The binder in this run covered a surface made of helices, a short strand and a loop on a DUF5659 domain-containing protein from Pseudomonadota. The patch mixed exposed backbone, nonpolar side chains and charged groups. The binder was a 115-residue nanobody, numbered here sequentially along its chain rather than by an antibody scheme. All structures and outcomes below were computed, so they remain predictions untested by experiment.

Target sequence: MKQNICTSDIVLAATLKVQGFQLDRIEKQGNRGIFHFPDVPRSTIQDFDLGKCLVEPAEFNNAIKALTTATRRII

Starting nanobody: QVQLQESGGGLVQAGGSLRLSCAASGSISHIELLTWYRQAPGKQREWVATMLDGMRPMYASSVEGRFTLSRDNAKNTVYLQMNSLKPEDTAVYYCNLDYNGDDYWGQGTQVTVSS

At the start, the nanobody's CDR1 and CDR3 loops met the target helix bearing Ala66, Thr69, Ala70 and Arg73, while CDR2 reached across to the target's Lys17 and the stretch from Leu23 to Ile26. Each trial altered the best design so far, called the parent.

The first trial combined H30Y in CDR1 with N100L in CDR3, and the variant was predicted to engage the target about as strongly as the parent. Neither histidine nor tyrosine at position 30 made a steady contact. Asn100 had only grazed the target's Asn62 and Lys65, and leucine grazed just Asn62. Both positions seemed peripheral, and neither substitution was kept.

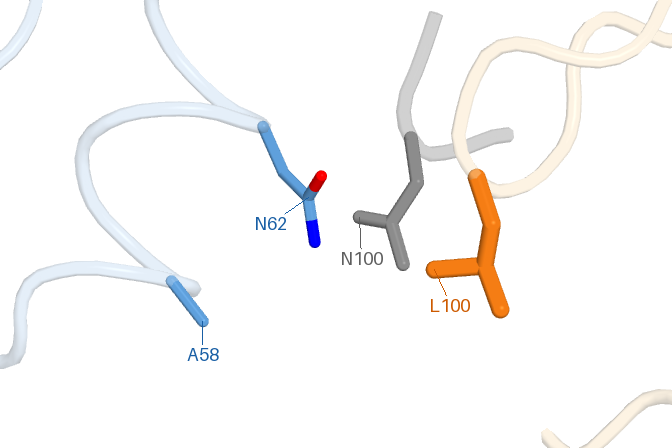
N100L near the target's Ala58 and Asn62, with the old side chain in gray, the new one in orange and target residues in blue. Dashes in these pictures mark polar contacts in a single prediction; the text follows the consensus of the predictions, so the two can differ.

T50I, in CDR2, came out positive for computed binding. Thr50 had no steady partner, whereas isoleucine packed against the target's Ile74. Trading a hydroxyl for a larger hydrocarbon group probably suited that nonpolar neighbor, even though the binder's Trp47 and Met55 lost contact with the target's Ile75 and Arg25, respectively. This design became the parent.

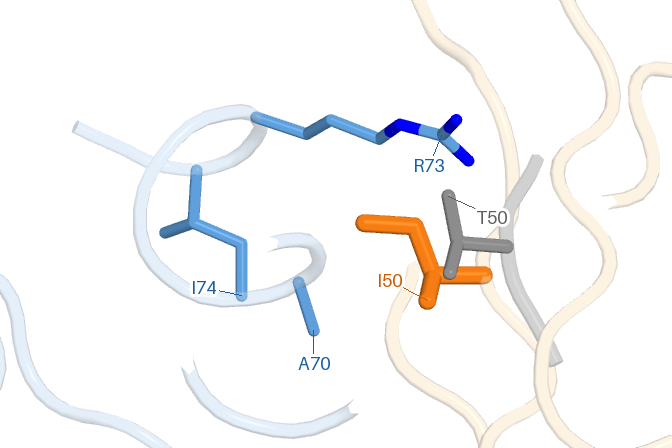
T50I with the target's Ala70, Arg73 and Ile74.

When G101L was introduced into CDR3, predicted binding held steady. Glycine had made no lasting contact, while leucine lay against the target's Lys65 and formed a backbone hydrogen bond with it. Elsewhere, however, the binder's Arg56 lost a backbone hydrogen bond to the target's Leu23, and its Asp103 lost a salt bridge to Arg73. Gains and losses may have canceled, and the parent stayed.

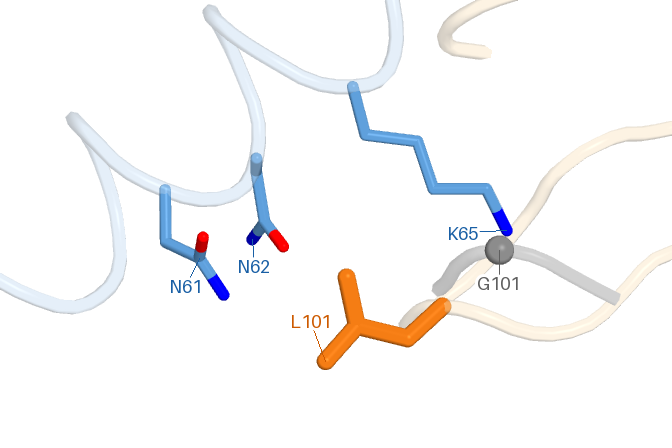
G101L with the target's Asn61, Asn62 and Lys65.

M55Y, in CDR2, sent predicted affinity sharply down. Met55 had nestled against the target's Leu23 and Ile26, but with tyrosine the complex could not be modeled reliably, leaving no contacts to compare. A rigid ring with a polar tip may fit poorly where a flexible, nonpolar chain had been. The substitution was dropped.

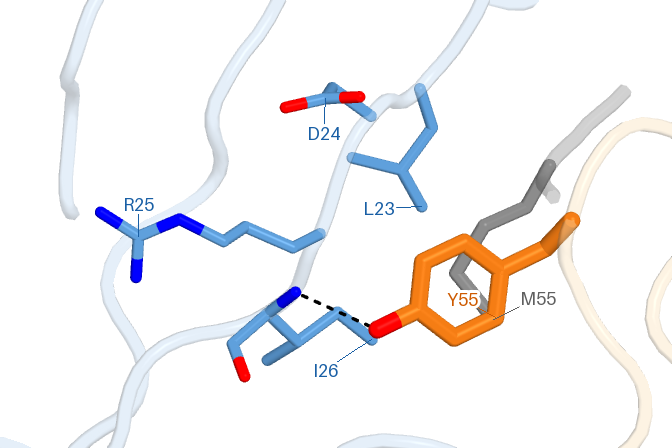
M55Y with the target's Leu23, Asp24, Arg25 and Ile26.

With L33F in CDR1, the modeled complex seemed much more tightly bound. Leucine had touched the target's Thr69 and Ala70, and phenylalanine extended that footprint to Ala66 and Arg73. Small alanines leave a shallow surface on a helix, which a broad ring plausibly covered better. The binder's Glu32 lost its salt bridge to the target's Lys17, yet the variant became the new parent.

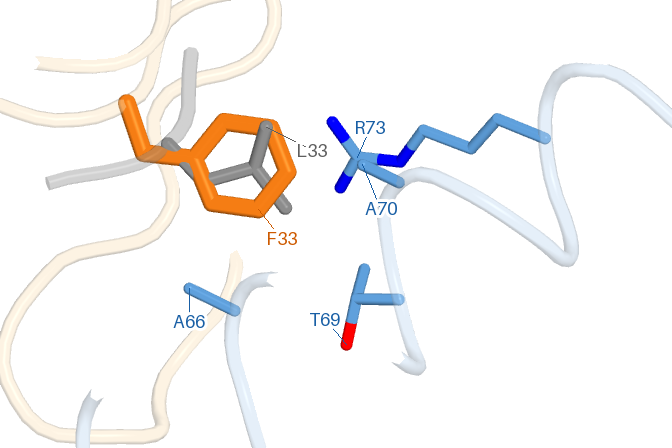
L33F with the target's Ala66, Thr69, Ala70 and Arg73.

Carrying I50V and the CDR3 substitution D103A, the binder formed a far weaker predicted interaction than the parent. The shorter valine barely reached the target's Ile74, and alanine could not replace Asp103's salt bridge to Arg73. The binder's Phe33 also slipped off that arginine. Lost packing, lost charge or both could have been responsible, and the pair was discarded.

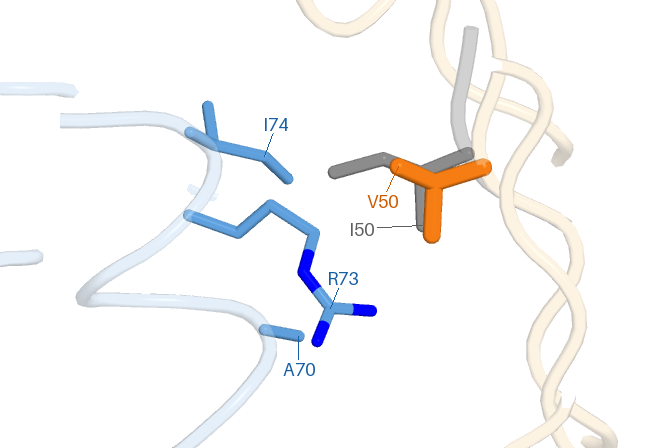
I50V with the target's Ala70, Arg73 and Ile74.

The N96Q variant, altered in CDR3, was predicted to hold the target about as well as the parent. The longer amide preserved the hydrogen bond to the target's Arg73. That arginine exchanged its salt bridge with the binder's Asp103 for one with Asp98 and lost touch with Phe33. The result looked like an even reshuffle, and Asn96 stayed.

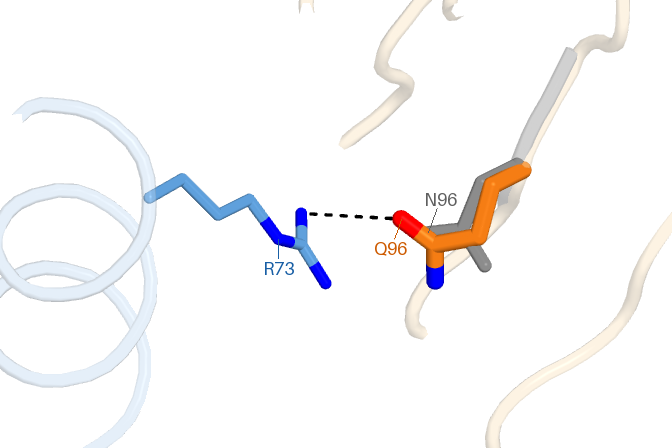
N96Q with the target's Arg73.

G54K, in CDR2, was strongly negative for computed binding. Both glycine and lysine made a backbone-to-backbone hydrogen bond with the target's Leu23, so the contacts did not explain the drop. The loop may need a shape that glycine adopts most easily, or the added charge may be unwelcome near the target's Lys17. Glycine was retained.

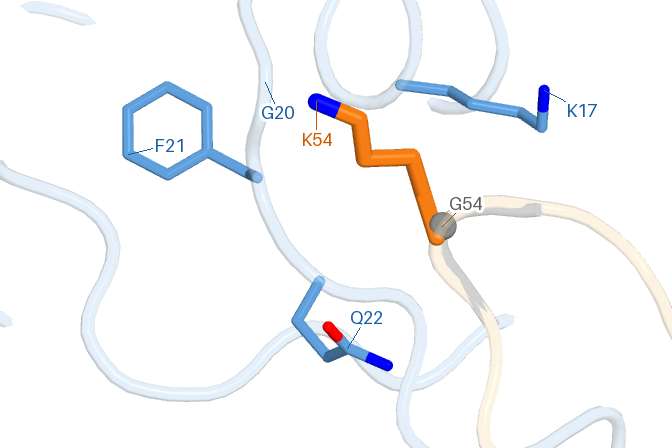
G54K with the target's Lys17, Gly20, Phe21 and Gln22.

When M55F and M58D entered CDR2 together, predicted binding declined steeply. In the parent, Met55 had rested on the target's Leu23 and Ile26, and Met58 on Arg25, Ile26 and Ile74. The variant gave no trustworthy arrangement of the two proteins. Either the ring or a charge beside two isoleucines might have been at fault, and neither was kept.

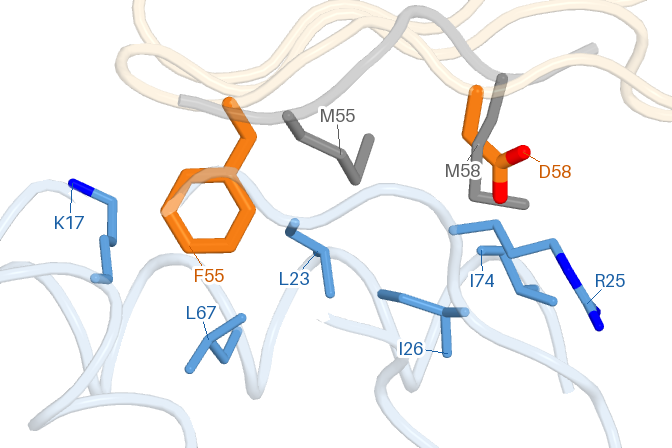
M55F and M58D with the target's Lys17, Leu23, Arg25, Ile26, Leu67 and Ile74.

M55F alone also took predicted affinity far below the parent's. Phenylalanine kept the contact with the target's Leu23 but left Ile26 for Lys17 and Leu67. Meanwhile, the binder's Gly54 lost its backbone hydrogen bond, and its Leu52 and Met58 came away from the target's Lys17 and Arg25. As with tyrosine, the ring appeared to be the wrong shape, here unsettling its neighbors. Met55 stayed.

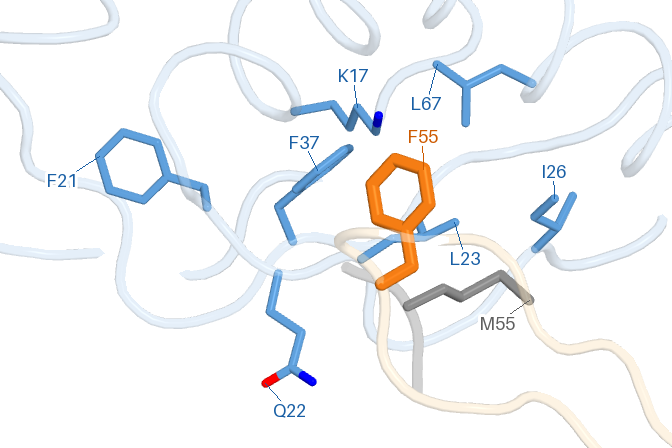
M55F with the target's Lys17, Phe21, Gln22, Leu23, Ile26, Phe37 and Leu67.

With T35I in CDR1, the modeled complex seemed much more loosely bound. Threonine had both packed against and hydrogen-bonded to the target's Arg73, while isoleucine, lacking a hydroxyl, only brushed it. The binder's Phe33, Leu52 and Asp53 each lost a contact too. The arginine apparently needed a small polar partner here, so the parent was unchanged.

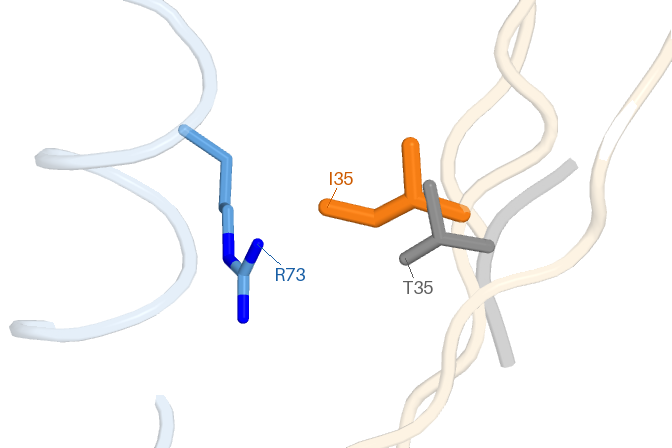
T35I with the target's Arg73.

Carrying M58Q and D103E, the binder formed a much stronger predicted interaction than the parent. Glutamine gave up methionine's contact with the target's Ile74 but stayed against Arg25 and Ile26, adding a hydrogen bond to the Ile26 backbone. An amide is well suited to such an exposed strand edge. Glutamate preserved the salt bridge to the target's Arg73, which gained a second one from the binder's Asp98 and packing from Trp47 while losing Phe33. Neither substitution was tested alone, so the credit belonged to the pair, and both were carried forward.

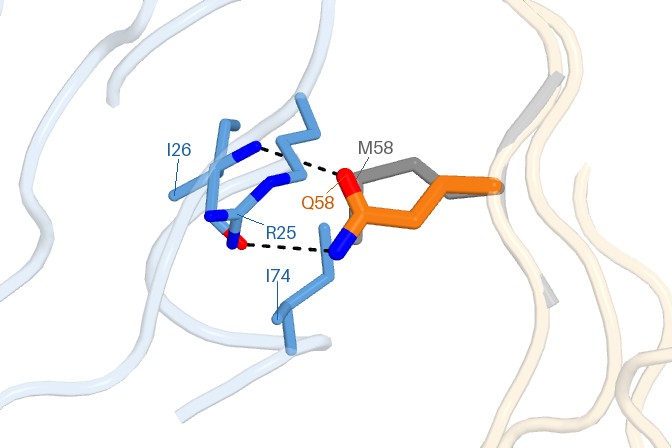
M58Q with the target's Arg25, Ile26 and Ile74.

The variant with G54S and R56N in CDR2 was predicted to engage the target far less strongly than the parent. Both positions kept their backbone hydrogen bonds to the target's Leu23, and serine added contact with Lys17. Asparagine replaced arginine's salt bridge to the target's Asp24 with hydrogen bonds to Gln22 and Asp24. Losing the glycine, the positive charge or both may have outweighed these additions, and the pair was set aside.

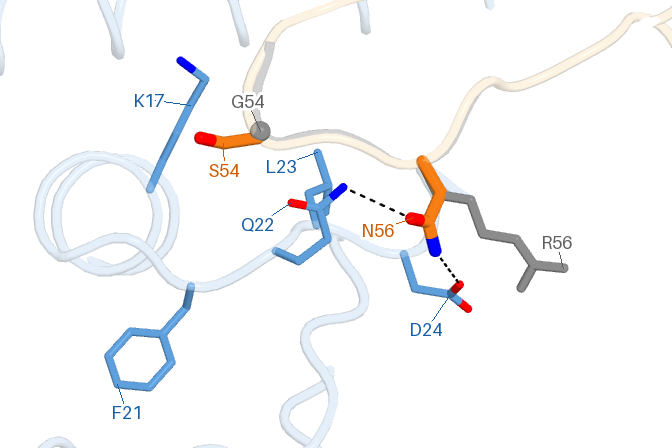
R56N and G54S with the target's Lys17, Phe21, Gln22, Leu23 and Asp24.

R56K was roughly flat for computed binding. Lysine kept the backbone hydrogen bond to the target's Leu23 and the packing on Asp24, but not the salt bridge. That bridge therefore seemed dispensable, at least while a long, positive side chain remained. The parent kept Arg56.

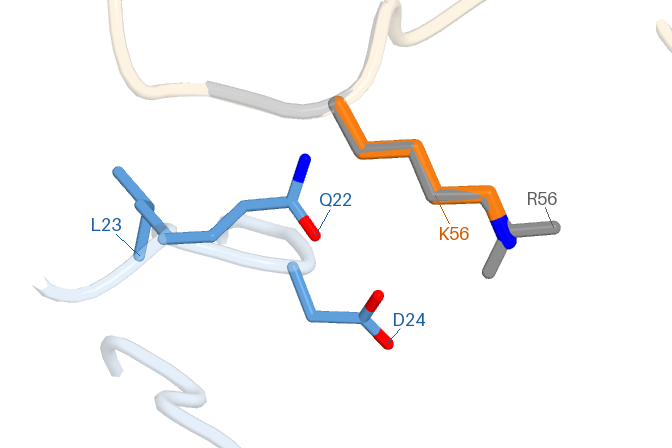
R56K with the target's Gln22, Leu23 and Asp24.

When F33L and G54W were introduced, predicted binding fell heavily. Leucine touched only the target's Thr69, where phenylalanine had also covered Ala66 and Ala70. Tryptophan pressed against the target's Lys17, Leu23 and Leu67, but glycine's backbone hydrogen bond vanished, as did the binder's Leu52 contacts with Lys17 and Ala66. The bulky ring may have displaced CDR2, although undoing the earlier L33F gain could also account for the loss. Neither was adopted.

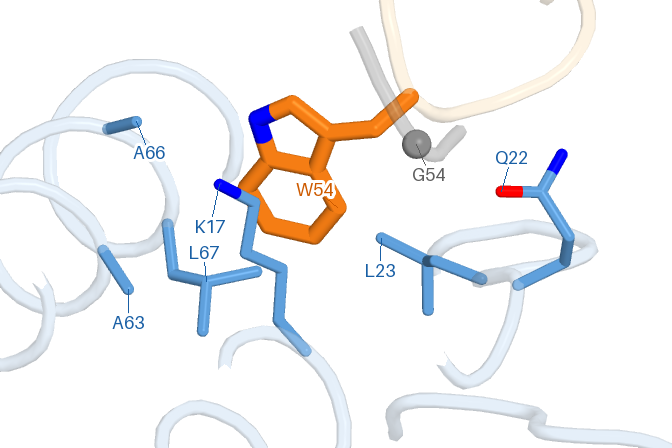
G54W with the target's Lys17, Gln22, Leu23, Ala63, Ala66 and Leu67.

D53Y with R56G, both in CDR2, lowered predicted affinity sharply. Asp53 had made a backbone hydrogen bond with the target's Lys17, and Arg56 had engaged Leu23 and Asp24. No reliable complex emerged for the variant, so the cause stayed uncertain. Adding a ring while removing a long side chain may have disrupted the loop, and the parent stood.

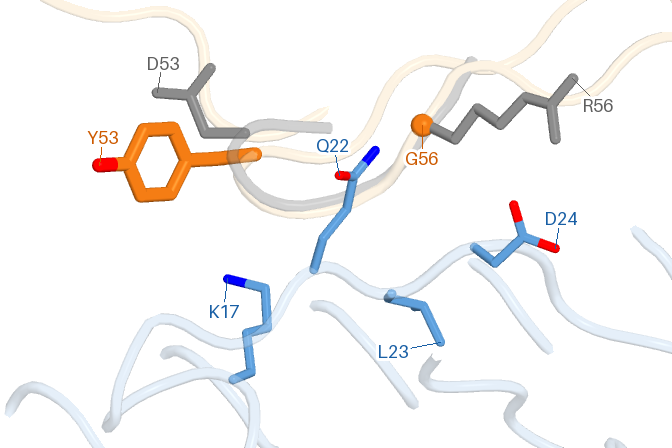
R56G and D53Y with the target's Lys17, Gln22, Leu23 and Asp24.

The best design overall carried L33F, T50I, M58Q and D103E. It had a confidently modeled interface and was predicted to bind far better than the starting nanobody.

Final nanobody: QVQLQESGGGLVQAGGSLRLSCAASGSISHIEFLTWYRQAPGKQREWVAIMLDGMRPQYASSVEGRFTLSRDNAKNTVYLQMNSLKPEDTAVYYCNLDYNGDEYWGQGTQVTVSS

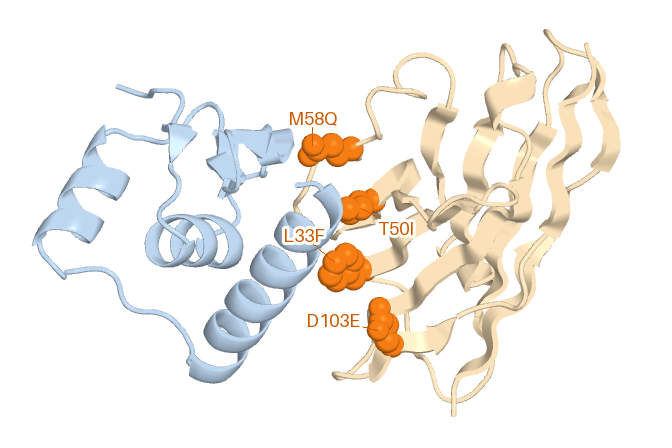
The whole final complex, with the target in pale blue, the binder in pale orange and side chains that differ from the start as orange spheres.

On the target's helix, the predictions favored a broad ring at binder position 33 over Ala66, Thr69 and Ala70, and isoleucine at 50 against Ile74. The target's Arg73 was best surrounded by polar partners: hydrogen bonds from the binder's Thr35, Tyr37 and an amide at 96, and salt bridges from acids at 98 and 103, with Trp47 packed alongside.

Along the target's loop and strand, the predictions favored glycine at binder position 54, flexible methionine at 55 and arginine or lysine at 56, with glutamine at 58 succeeding in company with Glu103. They argued against aromatic rings at 55 and a nonpolar replacement for Thr35, and every variant that gave position 54 a side chain fared much worse. Extra bulk at positions 30, 100 and 101 brought no predicted benefit.